# Refining a minibinder against a UBC core domain-containing protein

The target is a eukaryotic UBC core domain-containing protein, possibly a single domain of it: MSNIRLREEICCLYVMLCYFQYSPRSFRLLEELEKGEKGKGPESCSYGLADGDDITMTNWNGTILGPPHSNHENRIYSVAITCGPNYPDVPPTIKFISKINLPCVDDVTGEVKASSFHTLRDWKRSFTMENLLLDLRKEMATPTNKKLKQPAEGTTF

The starting design is an 84-residue minibinder: NLPKLSPGQLIREIMRIIEEFEESGGDEEGFRREMRKLQKRARESGSSELLMLVMLYFAVKALSEGDYTTMILLVELAKEFMAQ

Predicted complex (target, then binder):
């Protein structure tokens, strides 16, 4: 009885996944969204969809709390993250909205330069938006970067 | 005229419904009732396609975790909602 019902519904699930062209990208993005909604991520970073109507889940917003004992301390940095059609095989792009002086961040556009930031340069499909945000926060805290003079708080690119 | 439901809202609602199902010791009628209420909200706000996407995500996740009861309920409801 339950074994027959189980087999029937597994088969139906696969048919529906095919019908809706369900993709690894969609599964990954929903998985990351679920984690963000559970509130179980680190308190120092958060992320979520920029547009609630975006069924493609392409555009995301993130926040990074500046690490203690640095010139970033007590600032909340806003970033825009874009997960393209080949995510997660291809890294997302990420751009600071809040002004920051950090070597891997373009000082005119706020874009994080993939060539200058290890997480994007050496991207693996197992990396997540949370990993990306946490690694940027670690970058702010390096001995050299923590001392960099920062733009006025609240300014944006 | 009703605001569209976001993917995040749908995830939160389905997580709540699954948690209540587990806490009740497997109240299947309660699970179906809550999901049907969510489907009505999704239809009225133009979010039915998005609800289907999120339901299938949770069904795949339930299957991968060996939660066959939840997977079956979600698939049966997805079939019901497709017929509407």
């Amino acid at each position: 009885m339950s074994n027959i019902r189980l087999r029937e519904e597994i088969c139906c699930l696969y048919v529906m996944l095919c019908y809706f062209q369900y993709s690894p990208r969609s599964f990954r993005l929903l998985e990351e969204l679920e984690k963000g909604e559970k509130g179980k991520g680190p308190e120092s970073c958060s992320y979520g969809l920029a547009d609630g109507d975006d069924i493609t889940m392409t555009n995301w917003n993130g926040t990074i709390l500046g690490p203690p004992h640095s010139n970033h301390e007590n600032r909340i940095y806003s970033v825009a993250i874009t997960c393209g059609p080949n995510y997660p095989d291809v890294p997302p792009t990420i751009k600071f909205i809040s002004k920051i002086n950090l070597p891997c961040v373009d000082d005119v556009t706020g874009e994080v330069k993939a060539s200058s930031f290890h997480t994007l340069r050496d991207w693996k499909r197992s990396f997540t938006m949370e990993n990306l945000l946490l690694d940027l926060r670690k970058e702010m805290a390096t001995p050299t970067n923590k001392k960099l003079k920062q733009p006025a708080e609240g300014t944006t690119f | 005229n009703l605001p569209k439901l976001s993917p995040g809202q749908l995830i939160r609602e389905i997580m709540r419904i699954i948690e209540e199902f587990e806490e009740s010791g497997g109240d299947e009628e309660g699970f179906r009732r809550e999901m049907r209420k969510l489907q009505k909200r999704a239809r009225e706000s133009g979010s039915s396609e998005l609800l289907m996407l999120v339901m299938l995500y949770f069904a795949v996740k339930a299957l991968s975790e060996g939660d066959y009861t939840t997977m079956i309920l979600l698939v049966e409801l997805a079939k019901e909602f497709m017929a509407q």

Every structure and every effect on binding described here is computed by a predictive model, and none is measured.

The binder's third and fourth helices lay L56, V60, V75 and M82 over a hydrophobic patch that includes target L13, M16, L17, F20 and F27. Binder Y57 and K61 meet target E34, while the first helix reaches target L33, E37 and L49.

Each candidate alters the working design, meaning the best one so far. Substitutions always name binder residues, and target residues are marked as such.

## 1. R12K and L53V

R12 forms a salt bridge with target E37, and L53 rests against target Y22 and L30. The candidate ranks lower than the starting design and is dropped.

K12 preserves the bridge, but V53 touches only target Y22. Valine may be too short to find a replacement for the lost contact, though neither substitution is tested alone.

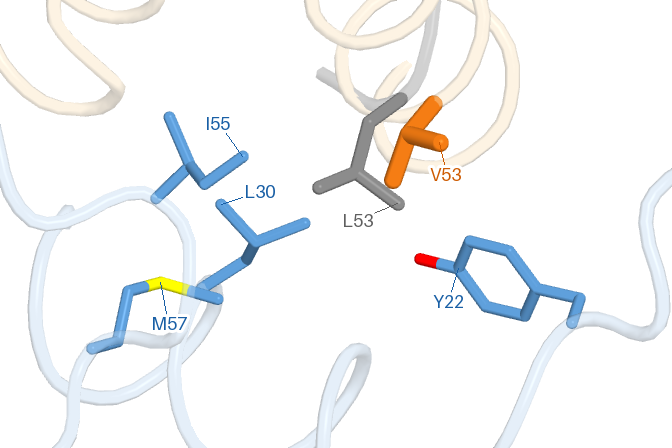
L53V beside target Y22, L30, I55 and M57, with the old side chain gray, the new one orange and target residues blue. Only one of the repeated predictions is pictured each time, with dashes for its possible hydrogen bonds; the discussion ignores those that don't recur across predictions.

## 2. M52Q and E76W

M52 lies against target F20, while E76 pairs with target R5 near the like-charged target E9. The ranking hardly moves, so the working design stands.

Q52 still meets target F20, W76 only grazes target R5, and binder M71 leaves target E9. Losing an attraction and a repulsion together may roughly cancel.

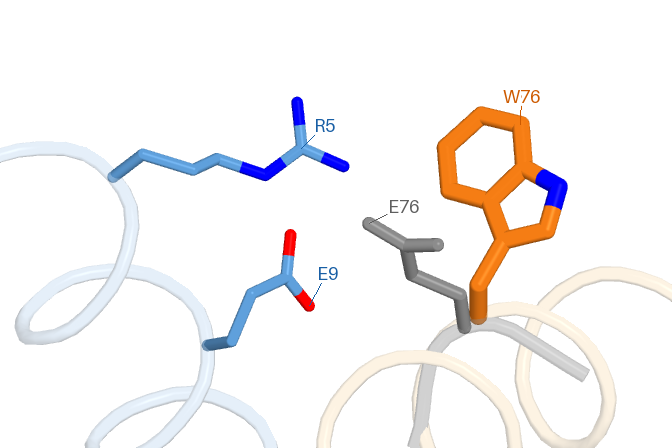
E76W beside target R5 and E9.

## 3. L50V, M52T and L73E

In the third helix, L50 skims target I55 and M52 contacts target F20; L73, in the fourth, has no lasting target partner. This combination is expected to hurt and is set aside.

V50 settles against target I55, T52 retains target F20, and E73 finds no partner. These contacts do not explain the decline.

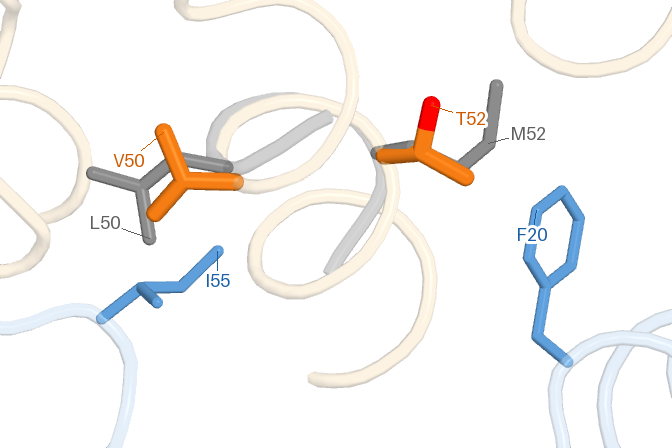
M52T and L50V with target F20 and I55.

## 4. I11K and K61Q

I11 sits against target L33 and E34, and K61 forms a salt bridge with that same glutamate. By the model, the candidate is far less likely to bind, and it is discarded.

K11 takes over the bridge and hydrogen-bonds to the backbone of target L30, but leaves target L33. Q61 disengages, and binder M15 loses target E34 and K38. Relocating the positive charge may disturb the first helix's fit.

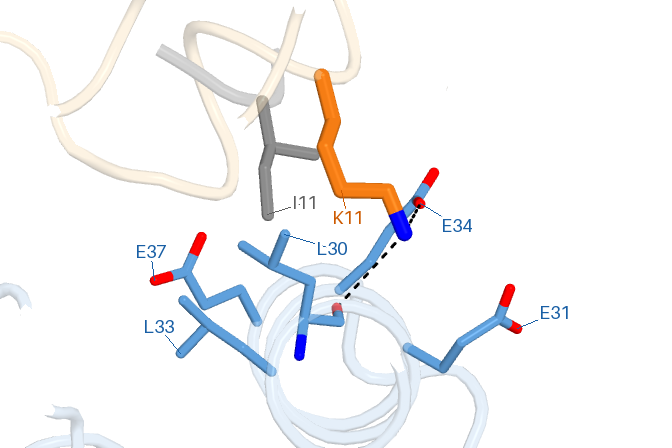
I11K among target L30, E31, L33, E34 and E37.

## 5. E28D and M71H

E28, in the second helix, has no stable contact with the target, whereas M71 touches target E9 and L13. The pair is inferior by the score and is not kept.

H71 holds both contacts and adds target I10, while D28 stays uninvolved. A polar ring may suit this largely hydrophobic spot less well than flexible methionine.

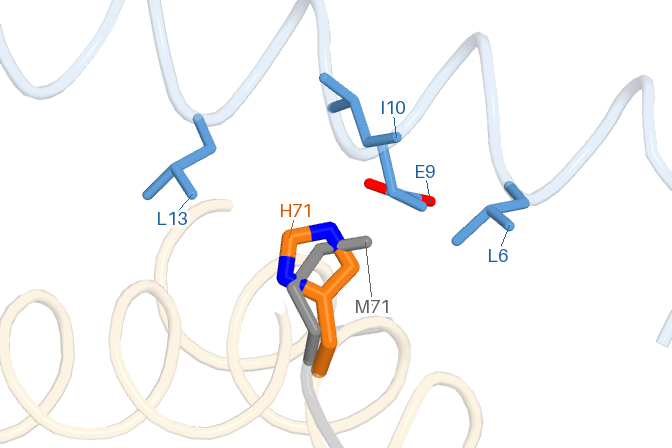
M71H near target L6, E9, I10 and L13.

## 6. K61H, M71Y and M82A

K61 pairs with target E34, M71 meets target E9 and L13, and M82 covers target M16, Y19 and F20. The substitutions are expected to reduce affinity sharply, and none is retained.

Y71 adds contacts, including hydrogen bonds to the backbone of target E9 and I10. However, H61 and A82 scarcely reach their partners, binder A59 loses target L13, and binder V60 loses target L17. The missing salt bridge and hydrophobic packing probably outweigh the additions.

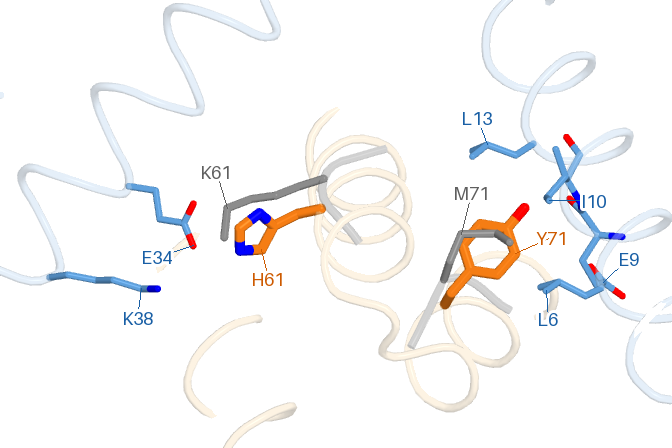
M71Y and K61H with target L6, E9, I10, L13, E34 and K38.

## 7. S6Q, R32Q and V75M

Loop residue S6 touches target G52, R32 lies near the like-charged target R5, and V75 contacts target E9, C12, L13 and M16. The candidate ranks about level with the working design, which stays.

Q6 keeps its contact, Q32 removes the repulsion, and M75 retains all but target E9. Nearby, binder M52 gains target M16 as binder A78 loses it, suggesting a rearrangement with little net benefit.

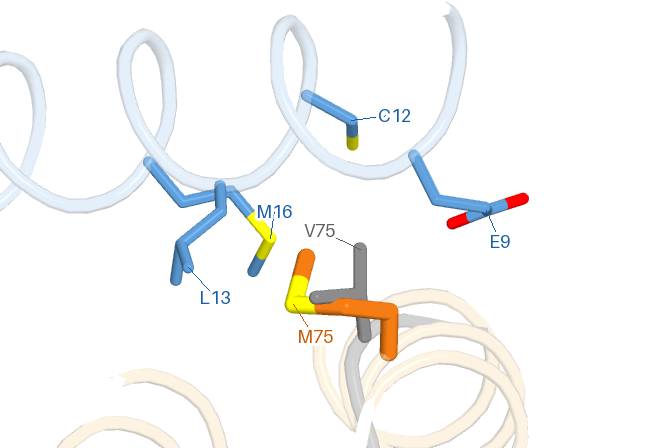
V75M beside target E9, C12, L13 and M16.

## 8. Y57M, M71K and L73Y

Y57 lies across target F27, L30, E31 and E34, hydrogen-bonding to the last. M71 touches target E9 and L13, and L73 has no regular partner. This candidate ranks far lower and is abandoned.

The model cannot place it reliably, so its contacts are unknown. Removing a well-embedded aromatic ring and bringing a charge toward target L13 are both plausible causes.

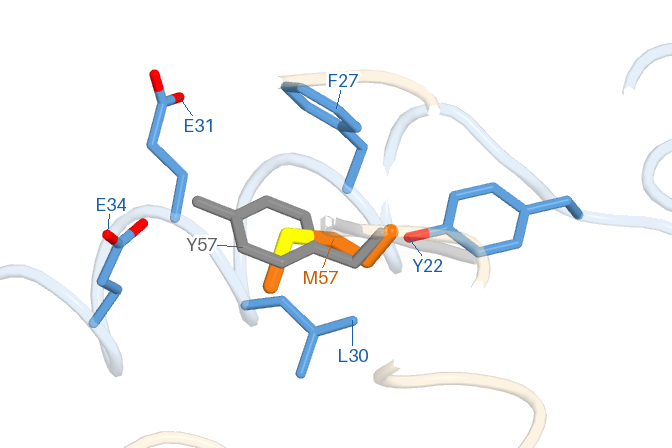
Y57M, laid onto the earlier design's pose, with target Y22, F27, L30, E31 and E34.

## 9. K61W, V75W and M82I

K61 bridges to target E34, while V75 and M82 line the target helix around M16. The result is far inferior by the score, leaving the working design unchanged.

No dependable bound arrangement emerges. Tryptophan cannot supply lysine's charge at position 61 and may be too bulky at 75, but the effects cannot be separated.

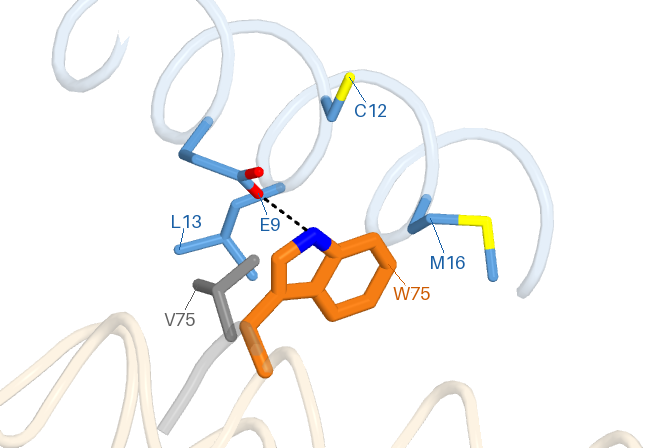
V75W with target E9, C12, L13 and M16.

## 10. I11V, M35I and L53R

I11 contacts target L33 and E34, M35 in the second helix has no consistent target contact, and L53 meets target Y22 and L30. The candidate ranks higher and becomes the working design.

V11 adds target E37, and I35 remains uninvolved. R53 lies against target F20 and hydrogen-bonds to its backbone. Arginine's length and polar tip may suit this site, although the gain belongs to the substitutions as a group.

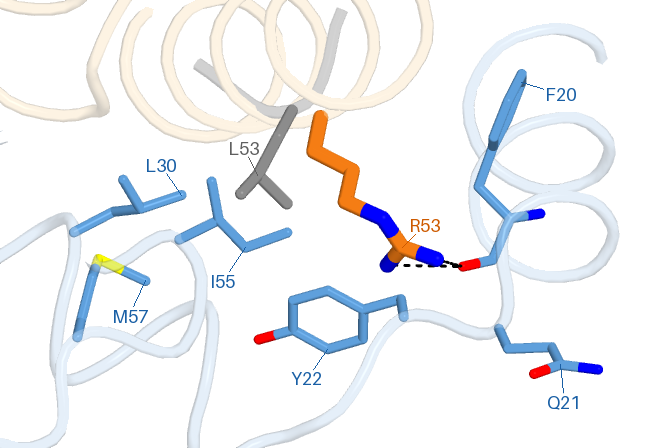
L53R among target F20, Q21, Y22, L30, I55 and M57.

## 11. P7L and K79R

In the new working design, P7 begins the first helix against target L49, D54, I55 and M57. K79 bridges to target E9 and touches target C12 and M16. The pair is expected to enhance affinity greatly, and both substitutions are carried forward.

L7 nestles against target L49 and M57, and its backbone hydrogen-bonds to that of target G52. R79 keeps the bridge, while binder L50 and R53 gain target D53 and I55, respectively. Leucine has the backbone NH that proline lacks, which may help seat this target loop.

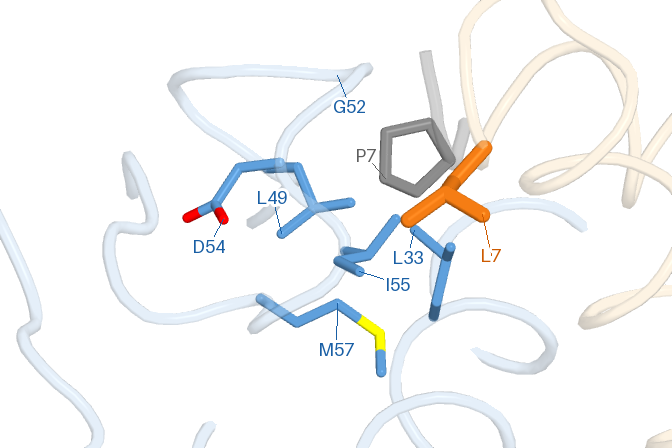
P7L beside target L33, L49, G52, D54, I55 and M57.

## 12. V11I and R53L

These substitutions restore starting residues. V11 touches target L33, E34 and E37, while R53 hydrogen-bonds with target F20 and Y22 and contacts target I55. Predicted affinity is essentially unchanged, so V11 and R53 stay.

I11 gives up target E37, and L53 trades the hydrogen bonds for contact with target L30. Either pairing appears workable here, leaving the source of candidate 10's gain uncertain.

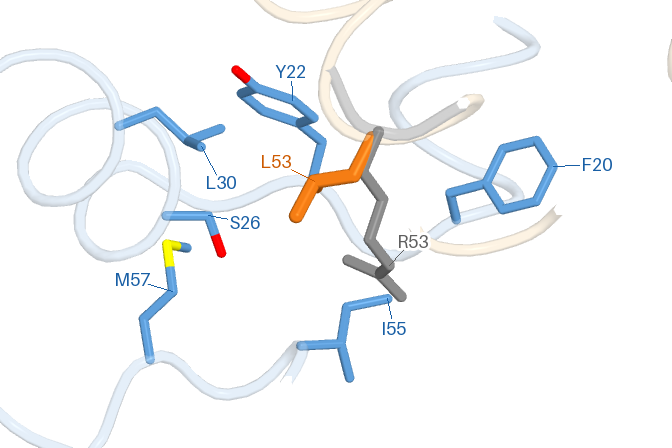
R53L among target F20, Y22, S26, L30, I55 and M57.

## 13. T69K and R79K

In the fourth helix, T69 lacks a firm target contact, and R79 pairs with target E9 while touching target C12. By the model, this candidate is about as likely to bind, and it is not adopted.

K69 merely brushes target M1, while K79 keeps the bridge and regains target M16. Lysine seems to serve as well as arginine, pointing to P7L as the likelier source of candidate 11's gain.

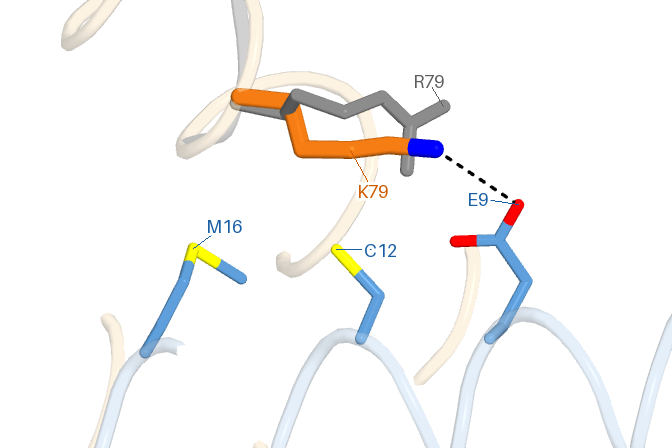
R79K with target E9, C12 and M16.

## 14. V11K and V60M

V11 rests on target L33, E34 and E37, and V60 sits among target L13, L17 and F27. The change is expected to hurt badly and is rejected.

M60 adds target Y14. K11 and binder M15 lose target E37, and binder F58 and K61 no longer press against target E34. As in candidate 4, lysine at position 11 accompanies disrupted packing around that glutamate, making it a suspect.

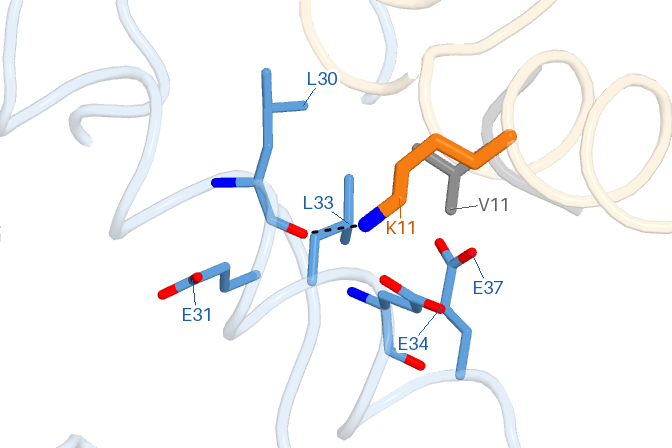
V11K among target L30, E31, L33, E34 and E37.

## 15. S6T and V60M

S6 borders target G52, and V60 contacts target L13, L17 and F27. The candidate is comparable by the score, so the working design holds.

T6 keeps its contact, and M60 again reaches target Y14. Since methionine is tolerated here, V11K probably caused most of the previous candidate's drop.

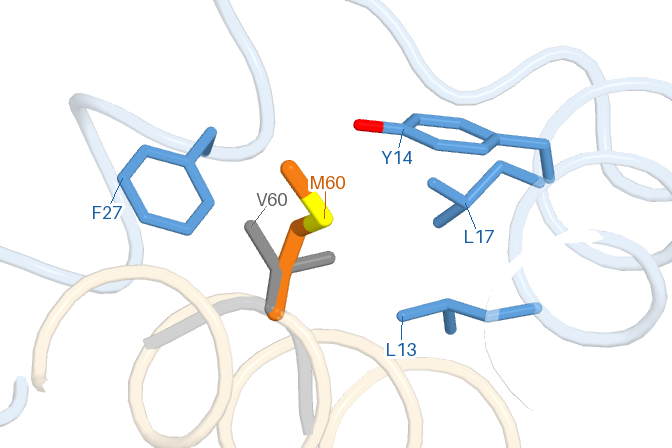
V60M beside target L13, Y14, L17 and F27.

## 16. G8Y, V60I and R79H

G8 hardly reaches target L33 and E37, V60 meets target L13, L17 and F27, and R79 bridges to target E9. Together the substitutions rank far lower and are discarded.

Y8 spreads over target L33, E37, G48 and L49, hydrogen-bonding to the last one's backbone, and I60 adds target Y22. H79 loses the bridge, however, and binder R12 and L50 lose packing against target E37 and D53. The missing charge, crowding by tyrosine, or both may be responsible.

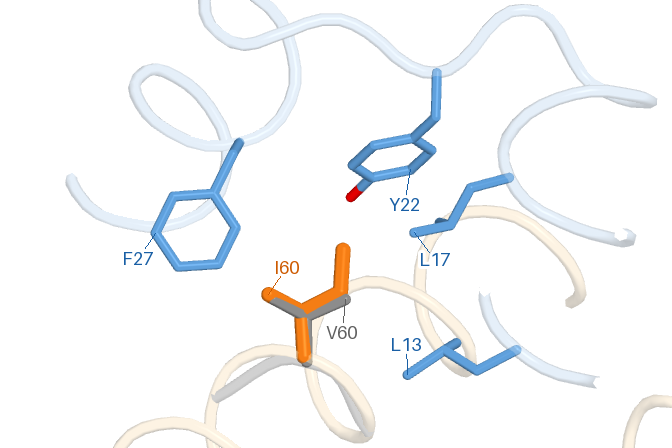
V60I with target L13, L17, Y22 and F27.

## 17. S6N and F58Y

S6 touches target G52, and F58 leans on target E34. The pair is expected neither to help nor to hurt, and is left out.

N6 preserves its contact, and Y58 adds a hydrogen bond to target E34. Binder L50 and I72 lose target D53 and L6, respectively, which may offset the new bond.

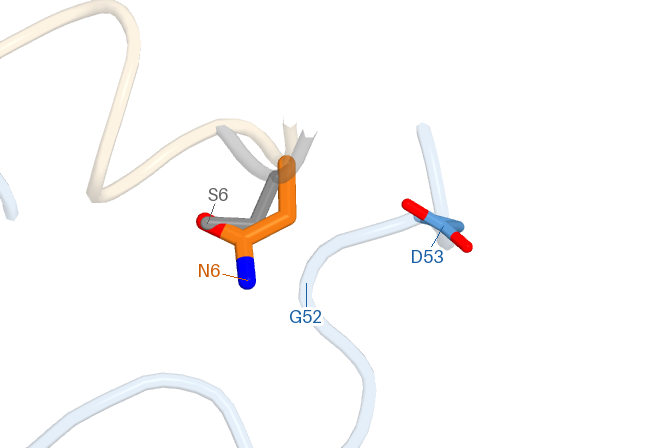
S6N beside target G52 and D53.

## 18. Q39M, V75T and E76R

Q39 has no persistent target partner, V75 covers target C12, L13 and M16, and E76 pairs with target R5. The candidate ranks about the same, and the working design remains.

M39 stays uninvolved, and T75 loses target M16. R76 forms a bridge to target E9 as binder R79 loses its own, so the new charge seems only to replace an existing interaction.

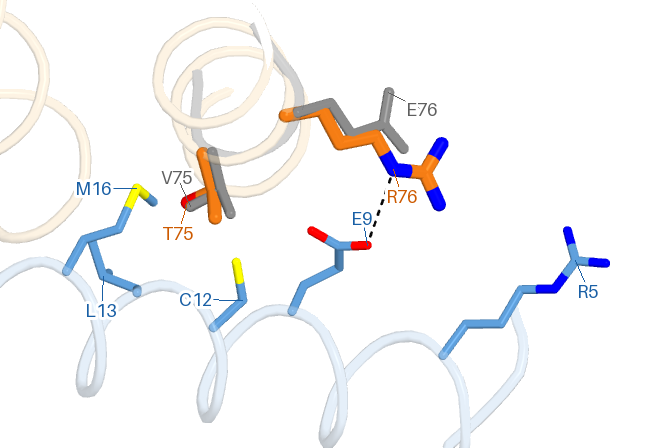
V75T and E76R with target R5, E9, C12, L13 and M16.

## What this target wants from a binder

The best design carries P7L, I11V, M35I, L53R and K79R. It ranks far higher than the start and has a confidently predicted interface.

Its sequence is: NLPKLSLGQLVREIMRIIEEFEESGGDEEGFRREIRKLQKRARESGSSELLMRVMLYFAVKALSEGDYTTMILLVELAREFMAQ

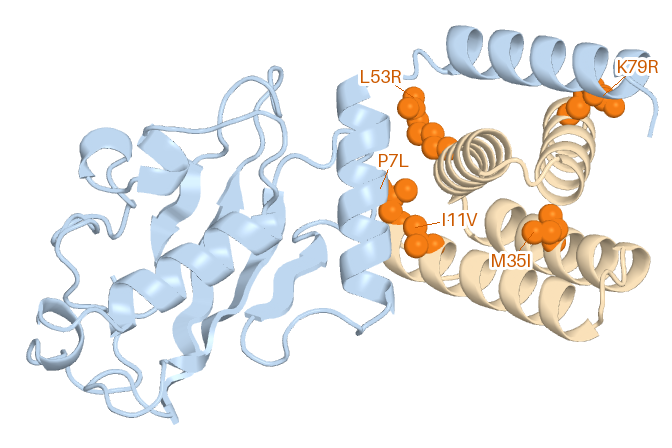
The final complex, with the target pale blue, the binder pale orange and side chains that differ from the start as orange spheres.

The predictions favor a hydrophobic center, with binder L56, V60, M71, V75 and M82 covering the target surface around L13, M16 and F20, and aromatic Y57 reaching target F27 and E34. Around it, they favor positive side chains at binder positions 12, 61 and 79, facing target E37, E34 and E9, respectively.

In the first helix, the preferred choices are leucine at position 7, with its backbone free to bond to target G52, and valine or isoleucine at 11. Position 53 accommodates arginine or leucine, while 6 and 76 tolerate varied replacements.

Because substitutions come in groups, the warnings are inferences. The predictions disfavor designs with lysine at 11, valine at 53, or histidine, tyrosine or lysine at 71, and those that give up Y57, M82 or the positive charge at 61 or 79. Above all, they argue against adding contacts at the expense of the existing salt bridges and hydrophobic packing at these positions.